The target was a DUF3006 domain-containing protein from Halolactibacillus, possibly a single domain of it: MKTVAVIDRFSDQDTAVILVESVQKEFVVKQAELPQEAKPNDYLDVEIIGQTLRIIGINHEETSSRKTSIQDKMAKLRAKNSGVSRRRR

The starting design was a 91-residue minibinder: MSEEERRRFRDELRRKAERGEPISLEAIERVFGVSRREARLVLEIFNFLLERARRKGESVSPSYALRRAARAVRLFGASEEGVEYFKEENQ

Predicted starting complex, target first:
């Protein structure tokens, strides 16, 4: 099964935590299995084979799209939390 | 806290989540680097994700749910409004 995953965090000296939303599972992989330029919050193309995660490469389009989506959600949340709410007037 | 101590908290937290055992707020604080208030929000989202999976008849790894919850608090802020926004978007 091919899907998209996110690098949540590097853990220990040599591992990374990968989250796969489509199957709602976390995987711990060695950092050596990642593309050299990969960093936390990058999205990856992966293949799930049984209980094993195979890393295909960085999905740059998904990484950019998710960054924009998070920025939009944060802007909406800040507008709700600011004192500039239309409800006050 | 030492790197070895942090690893112990992380491993124990993962084990407890997968076994369905009570998860301490202290472990959440230390593993994810959050305040007690933030840890409570993480736990709230964690429980929401487990309940969503039960409601939908889906499988979810408890360790995934915990990590996902911590990520949500980190990305969208440690507030009840942020938690409610997450829940609305992830029904």
């Amino acid at each position: 099964m091919k899907t998209v995953a996110v690098i949540d965090r590097f853990s220990d000296q040599d591992t990374a935590v990968i989250l796969v939303e489509s199957v709602q599972k976390e995987f711990v992989v060695k950092q050596a299995e990642l593309p050299q330029e990969a960093k936390p919050n990058d999205y990856l193309d992966v293949e799930i084979i049984g209980q094993t995660l195979r890393i295909i490469g960085i999905n740059h389009e998904e990484t950019s799209s998710r960054k924009t989506s998070i920025q939009d959600k944060m802007a909406k949340l800040r507008a709700k939390n600011s004192g500039v709410s239309r409800r006050r007037r | 806290m030492s790197e070895e101590e942090r690893r112990r908290f992380r491993d124990e937290l993962r084990r407890k989540a997968e076994r369905g055992e009570p998860i301490s707020l202290e472990a959440i604080e230390r593993v994810f680097g959050v305040s007690r208030r933030e840890a409570r929000l993480v736990l709230e989202i964690f429980n929401f994700l487990l309940e969503r999976a039960r409601r939908k008849g889906e499988s979810v790894s408890p360790s995934y749910a915990l990590r996902r919850a911590a990520r949500a608090v980190r990305l969208f802020g440690a507030s009840e409004e942020g938690v409610e926004y997450f829940k609305e978007e992830n029904q």

The site had two parts. One was a surface of strands and loops, where the target's hydrophobic V6, V17 and L19 lay among the acidic D8, D12, E21 and E26 and the polar Q24 and N41. The other was a target helix presenting I70, K73, M74 and L77. All structures and binding outcomes here were computed, and none was measured.

At the start, the binder's fourth helix met the strands through S63, Y64, R67, R71 and R74, while S61 in the preceding loop made a backbone-to-backbone hydrogen bond with the target's Q24. From the binder's first helix, R10 and R14 formed salt bridges with the target's D12 and E26. The binder's F76 and Y85 rested against the target helix. Mutations below are always in the binder.

The first mutant, S59E, was predicted to be a hit comparable to the starting design, and it was not kept. In the loop before the fourth helix, serine had only grazed the target's V23 and Q24, and glutamate only grazed Q24. The added charge found no partner at this fringe of the site.

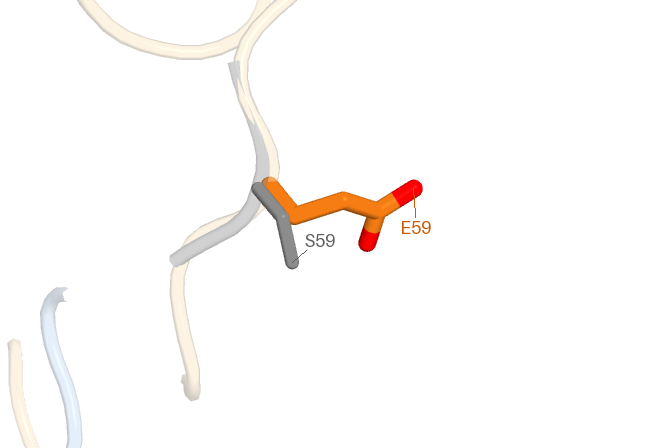
The binder's S59E, with the old side chain in gray and the new in orange; target residues, blue in these close-ups, are too distant to be drawn here. Only one of the repeated predictions is pictured each time, with dashes for its possible hydrogen bonds; the text goes by what most predictions agree on, which may be fewer bonds.

With R10E, R14H and Y64R together, one would expect far weaker binding than with the starting design. The mutant could not be placed reliably on the target and was dropped. It had given up the first helix's salt bridges to the target's D12 and E26, along with the ring at 64 that lay against the target's L19, E21, Q24 and K25. Putting glutamate where arginine had paired with D12 may also have brought repulsion, but the three effects could not be separated.

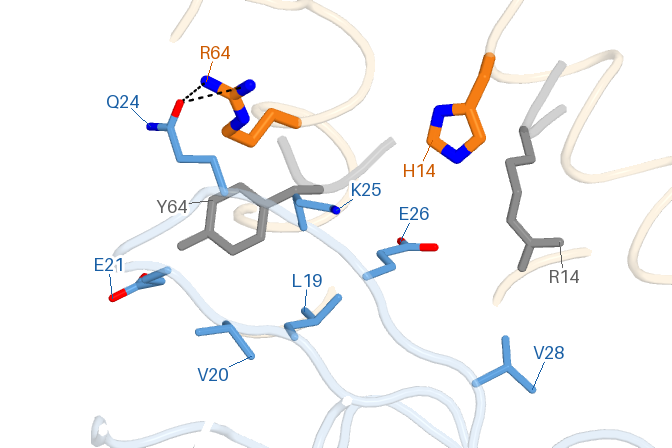
Y64R and R14H, with target residues including L19, E21, Q24, K25 and E26.

The E81Y mutant, changed in the fifth helix, performed on par with the starting design in the prediction. Glutamate had brushed the target's L77 and N81, whereas tyrosine packed against its N81 and V84. The extra contact at the edge of the site brought no evident benefit, and E81 stayed.

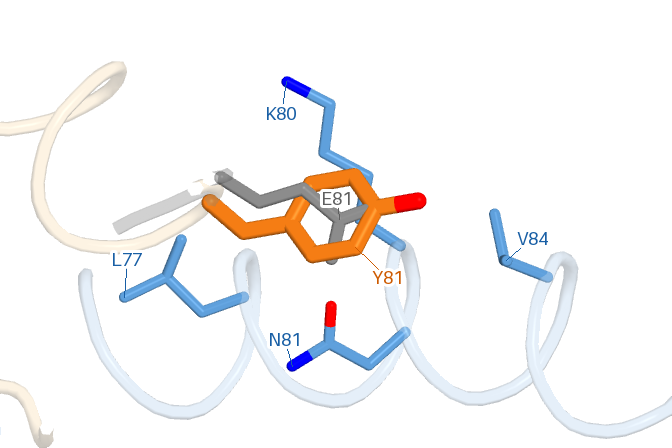
E81Y beside the target's L77, K80, N81 and V84.

For F76Y, the predicted binding was unchanged. Phenylalanine, on the fourth helix, had packed against the target's I70, K73 and M74, and tyrosine kept K73 and M74 but lost I70. This largely nonpolar patch seemed to tolerate a hydroxyl without rewarding it, so F76 was retained.

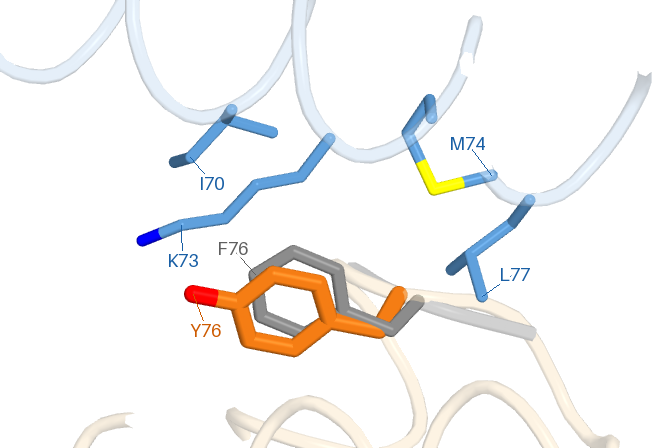
F76Y with the target's I70, K73, M74 and L77.

The binder with Y64W was a weaker predicted hit than the starting design, which was still the best design so far. Tryptophan kept tyrosine's contacts with the target's E21, Q24 and K25 but no longer packed on L19. The binder's S63 also lost its hydrogen bond to E26, and its R67 lost the salt bridge to D8. The larger ring may have shifted the fourth helix on the strands, and it was discarded.

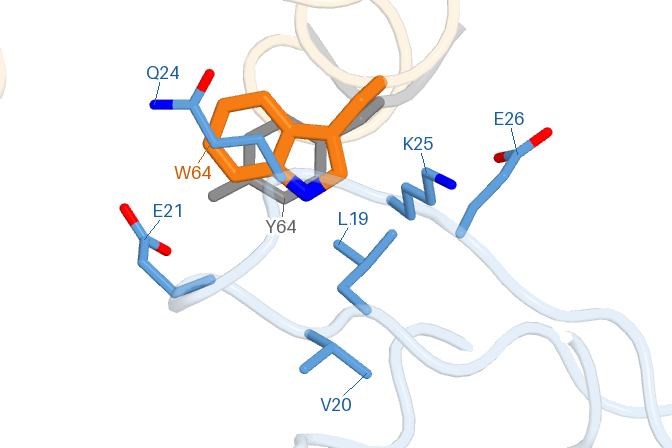
Y64W among the target's L19, V20, E21, Q24, K25 and E26.

Y64H would be expected to bind far more weakly than the starting design, and it was not adopted. Histidine packed on the target's L19, E21 and Q24 and hydrogen-bonded to E21, but lost K25. New hydrogen bonds to Q24 appeared from the binder's loop, while that from E58 vanished, as did the salt bridges of R10 and R14. With both a larger and a smaller ring faring worse, tyrosine's size and shape seemed to help seat the whole binder.

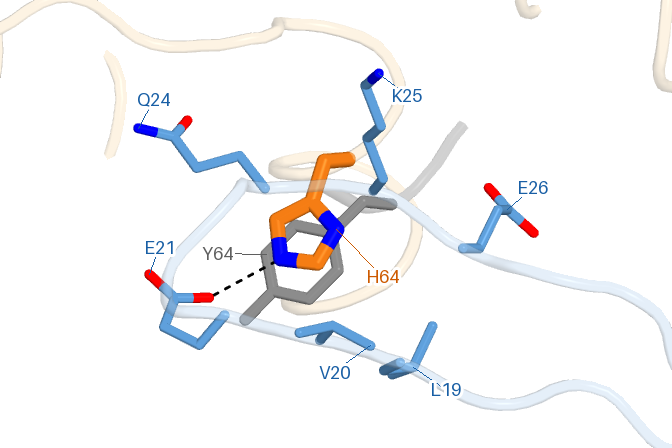
Y64H with the target's L19, V20, E21, Q24, K25 and E26.

Against the target, V60A was computed to perform about as well as the starting design. Alanine packed on the target's Q24 just as valine had, suggesting that this loop position did not need the branched side chain. Around the target's D8, the binder's R67 lost its salt bridge while R71 and R74 gained contacts. V60 stayed.

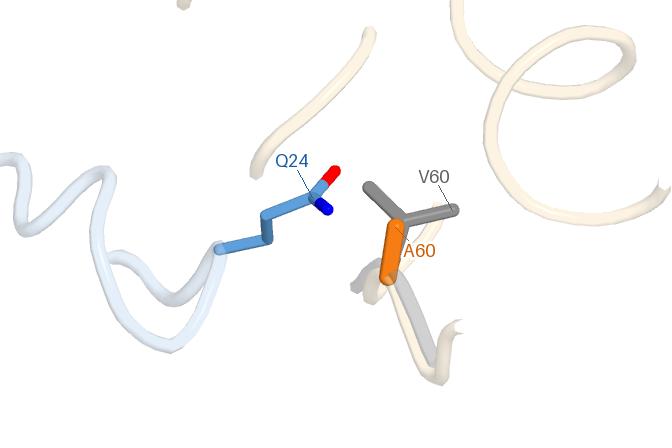
V60A next to the target's Q24.

For R67Y, predicted binding improved over the start, and this mutant became the best design so far. Arginine, in the fourth helix, had packed on the target's D8, V17 and L19 and formed salt bridges with D8 and E26. Tyrosine gave up those bridges and packed on V17 and E26. Nearby, the binder's Y64 gained a backbone hydrogen bond to E26, and R71 packed on D8. A ring plausibly covered the hydrophobic strand surface better than a flexible, charged chain, especially since other binder arginines could still pair with both acids.

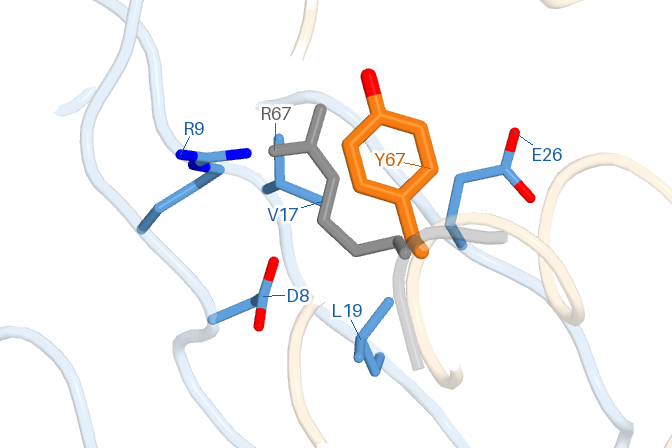
R67Y with the target's D8, R9, V17, L19 and E26.

Adding R74F gave a weaker predicted hit than the best design so far, so it was left out. Arginine, further along the fourth helix, had formed a salt bridge with the target's D8 and a hydrogen bond to its backbone, despite lying near the like-charged R9. Phenylalanine packed on R9 but could make neither bond. The polar grip on D8 was apparently worth more than relief from the neighboring positive charge.

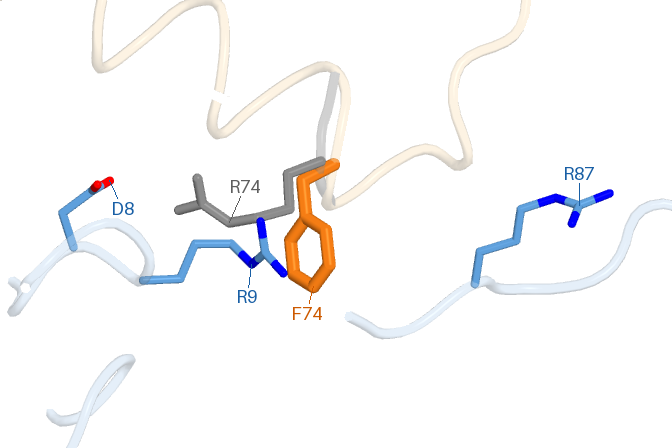
R74F near the target's D8, R9 and R87.

One would expect the G82A mutant to bind more tightly than the best design so far, and it was carried forward alongside R67Y. Both glycine and alanine made only glancing contact with the target's L77, so the contacts did not explain the gain. Alanine favors helices more than glycine does and may have steadied the binder's fifth helix.

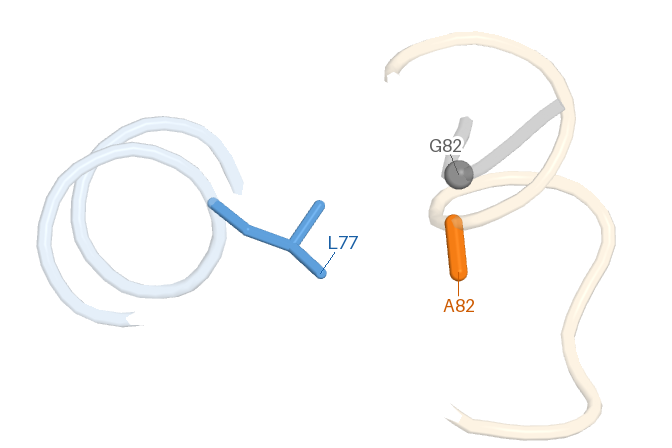
G82A beside the target's L77.

The mutant combining E3I, S63G and R71K performed worse in the prediction than the best design so far and was set aside. Isoleucine, in the first helix, packed on the target's D12 as well as Q13, but glycine lost serine's hydrogen bond to E26. Lysine kept the hydrogen bond to the target's N41, yet lost arginine's packing on V6 and D8 and its salt bridge to D8. Keeping the charge thus did not preserve the contacts, although the decline could not be assigned to one mutation.

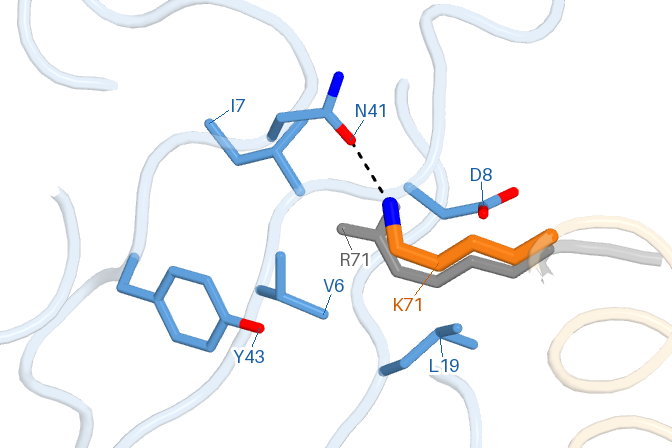
R71K with target residues including V6, D8, L19 and N41.

For R10Q, R71F and L75Y together, predicted binding was greatly weakened, and none was kept. Glutamine lost the salt bridge to the target's D12. Phenylalanine packed on the target's V6, D8 and L19 but lacked arginine's bonds to D8 and N41. At 75, tyrosine packed on the target's N41 and I70, which leucine had only skimmed. The binder's S61 also lost its backbone pairing with Q24. The added aromatic surface, and some new polar contacts elsewhere, seemingly could not offset these losses.

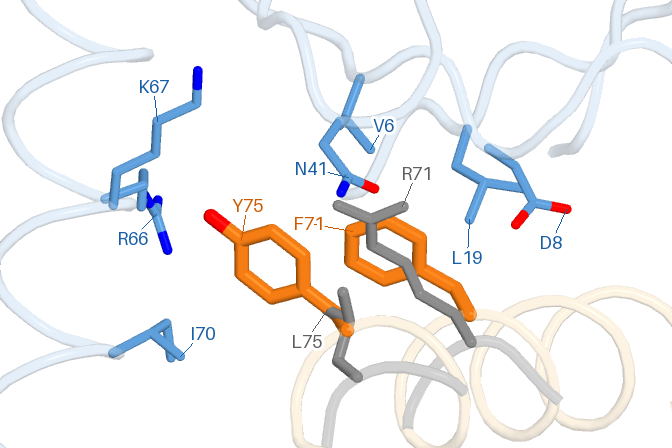
R71F and L75Y with target residues including V6, D8, L19, N41 and I70.

The binder with E81H was a predicted hit comparable to the best design so far, and E81 again stayed. By now glutamate packed on the target's N81 and hydrogen-bonded to its backbone, and histidine likewise packed on and hydrogen-bonded to that residue. Together with the tyrosine mutant, this suggested a permissive position.

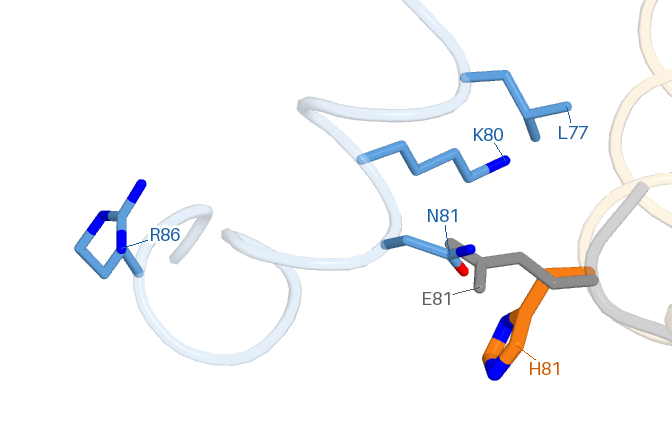
E81H with the target's L77, K80, N81 and R86.

F9H would be expected to bind about as tightly as the best design so far. Neither phenylalanine nor histidine at this first-helix position made a lasting contact with the target, which fitted the lack of effect. The mutant was not taken forward.

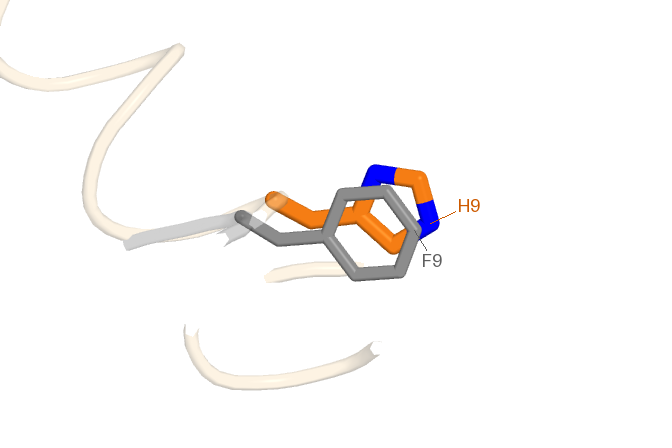
F9H, with no target residue near enough to be drawn.

Against the target, the mutant with S63Y, Y64R and Y85D was computed to perform far worse than the best design so far. It had no dependable bound arrangement and was dropped. The mutations replaced the small hydrogen-bonding partner of the target's E26, removed the ring at 64, and put a charge where tyrosine had packed on the target's K73 and L77. Both mutants containing Y64R lost a reliable placement, consistent with a need for tyrosine there, though neither tested it alone.

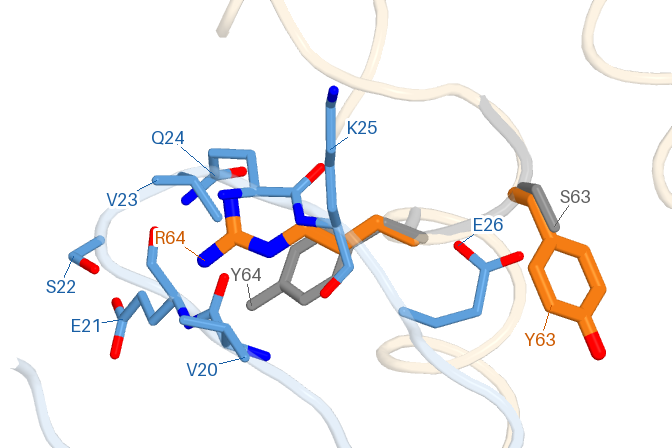
Y64R and S63Y laid onto the earlier design's pose, with target residues including E21, Q24, K25 and E26.

For S59E, now tried with R67Y and G82A in place, predicted binding was unchanged. Serine and glutamate each just brushed the target's Q24, and S59 was retained.

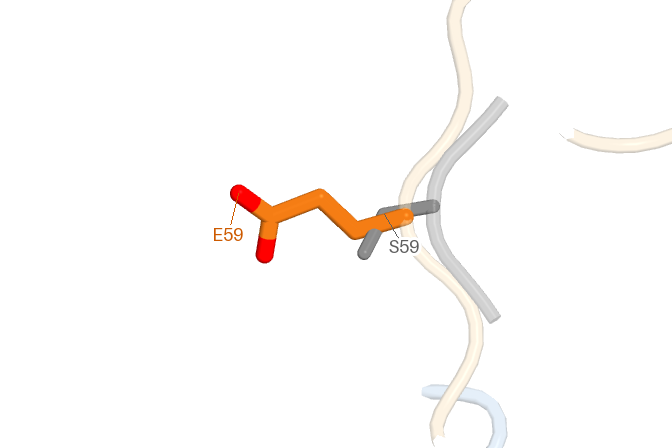
S59E, with no target residue within drawing range.

The binder with F9H, E58M and Y85L was a stronger predicted hit than the best design so far, and all three mutations were kept. Histidine still made no steady target contact, and methionine in the loop only grazed the target's Q24. Leucine packed on the target's K73 and L77, as tyrosine had. Around it, the binder's F76 gained packing on L77 and its E89 formed a salt bridge with K73, so a smaller side chain may have let the helices settle together. F9H alone had been neutral, which pointed toward the other two mutations or the combination, without singling one out.

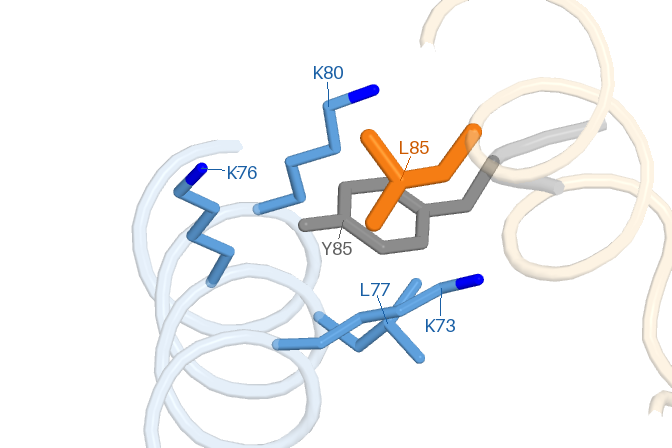
Y85L with the target's K73, K76, L77 and K80.

With Y67F, R71Y and L75H, one would expect far weaker binding than with the best design so far, and the mutant was discarded. Phenylalanine kept the contact with the target's E26 but lost V17 and L19. Tyrosine at 71 packed on the target's V6, D8 and L19 and hydrogen-bonded to N41 and Y43, while histidine at 75 bonded to the D8 backbone. However, position 71 no longer bridged to D8, and the binder's S61 lost its backbone pairing with Q24. Those same losses had accompanied R71F, suggesting that a ring here might displace the binder, though other mutations were present both times.

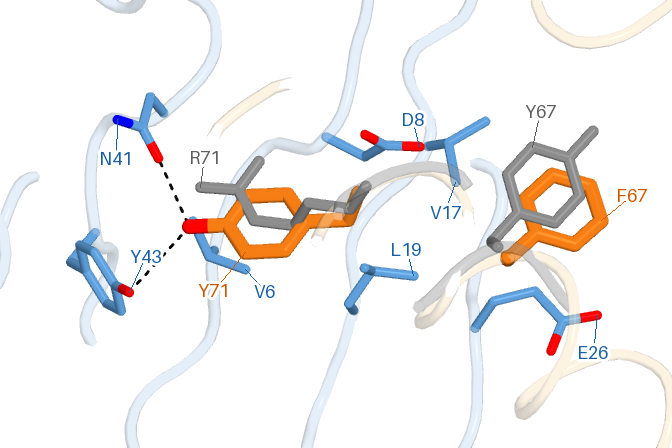
R71Y and Y67F with target residues including V6, D8, V17, L19, E26 and N41.

The best design overall carried F9H, E58M, R67Y, G82A and Y85L. It was predicted to bind far better than the start, with a confidently modelled interface: MSEEERRRHRDELRRKAERGEPISLEAIERVFGVSRREARLVLEIFNFLLERARRKGMSVSPSYALYRAARAVRLFGASEEAVELFKEENQ

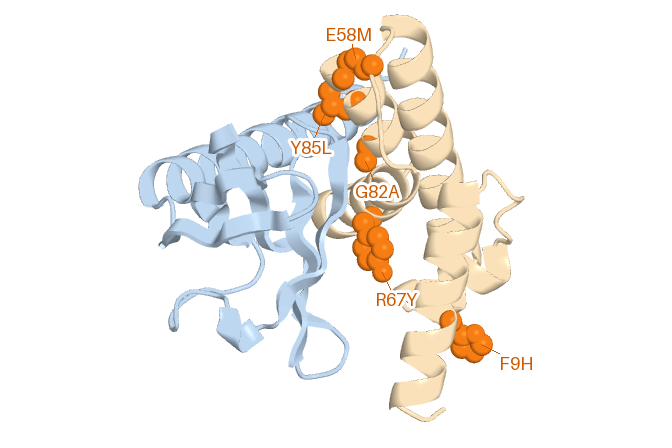
The final complex, with the target in pale blue, the binder in pale orange and the side chains that differ from the start as orange spheres.

On the target's strands, the predictions favored two binder tyrosines: Y64 against L19, E21, Q24 and K25, and Y67 over V17, L19 and E26. Around them they favored arginines, with R71 and R74 holding the target's D8, R10 paired with D12 and R14 with E26. The binder's S63 hydrogen bond to E26 and S61 backbone pairing with Q24 also looked worth preserving. Among these arginines and serines, only R74 was mutated alone, so the case for the others was less direct.

Against the target helix, the predictions favored nonpolar packing, with an aromatic ring at binder position 76, alanine in place of glycine at 82 and, less certainly, leucine at 85 with E89 reaching the target's K73. Binder positions 9, 59, 60 and 81 tolerated the substitutions tried. The changes to avoid, by these predictions, were resizing the ring at 64 and trading the arginines that held D8 for aromatic side chains, even where the replacement made new contacts.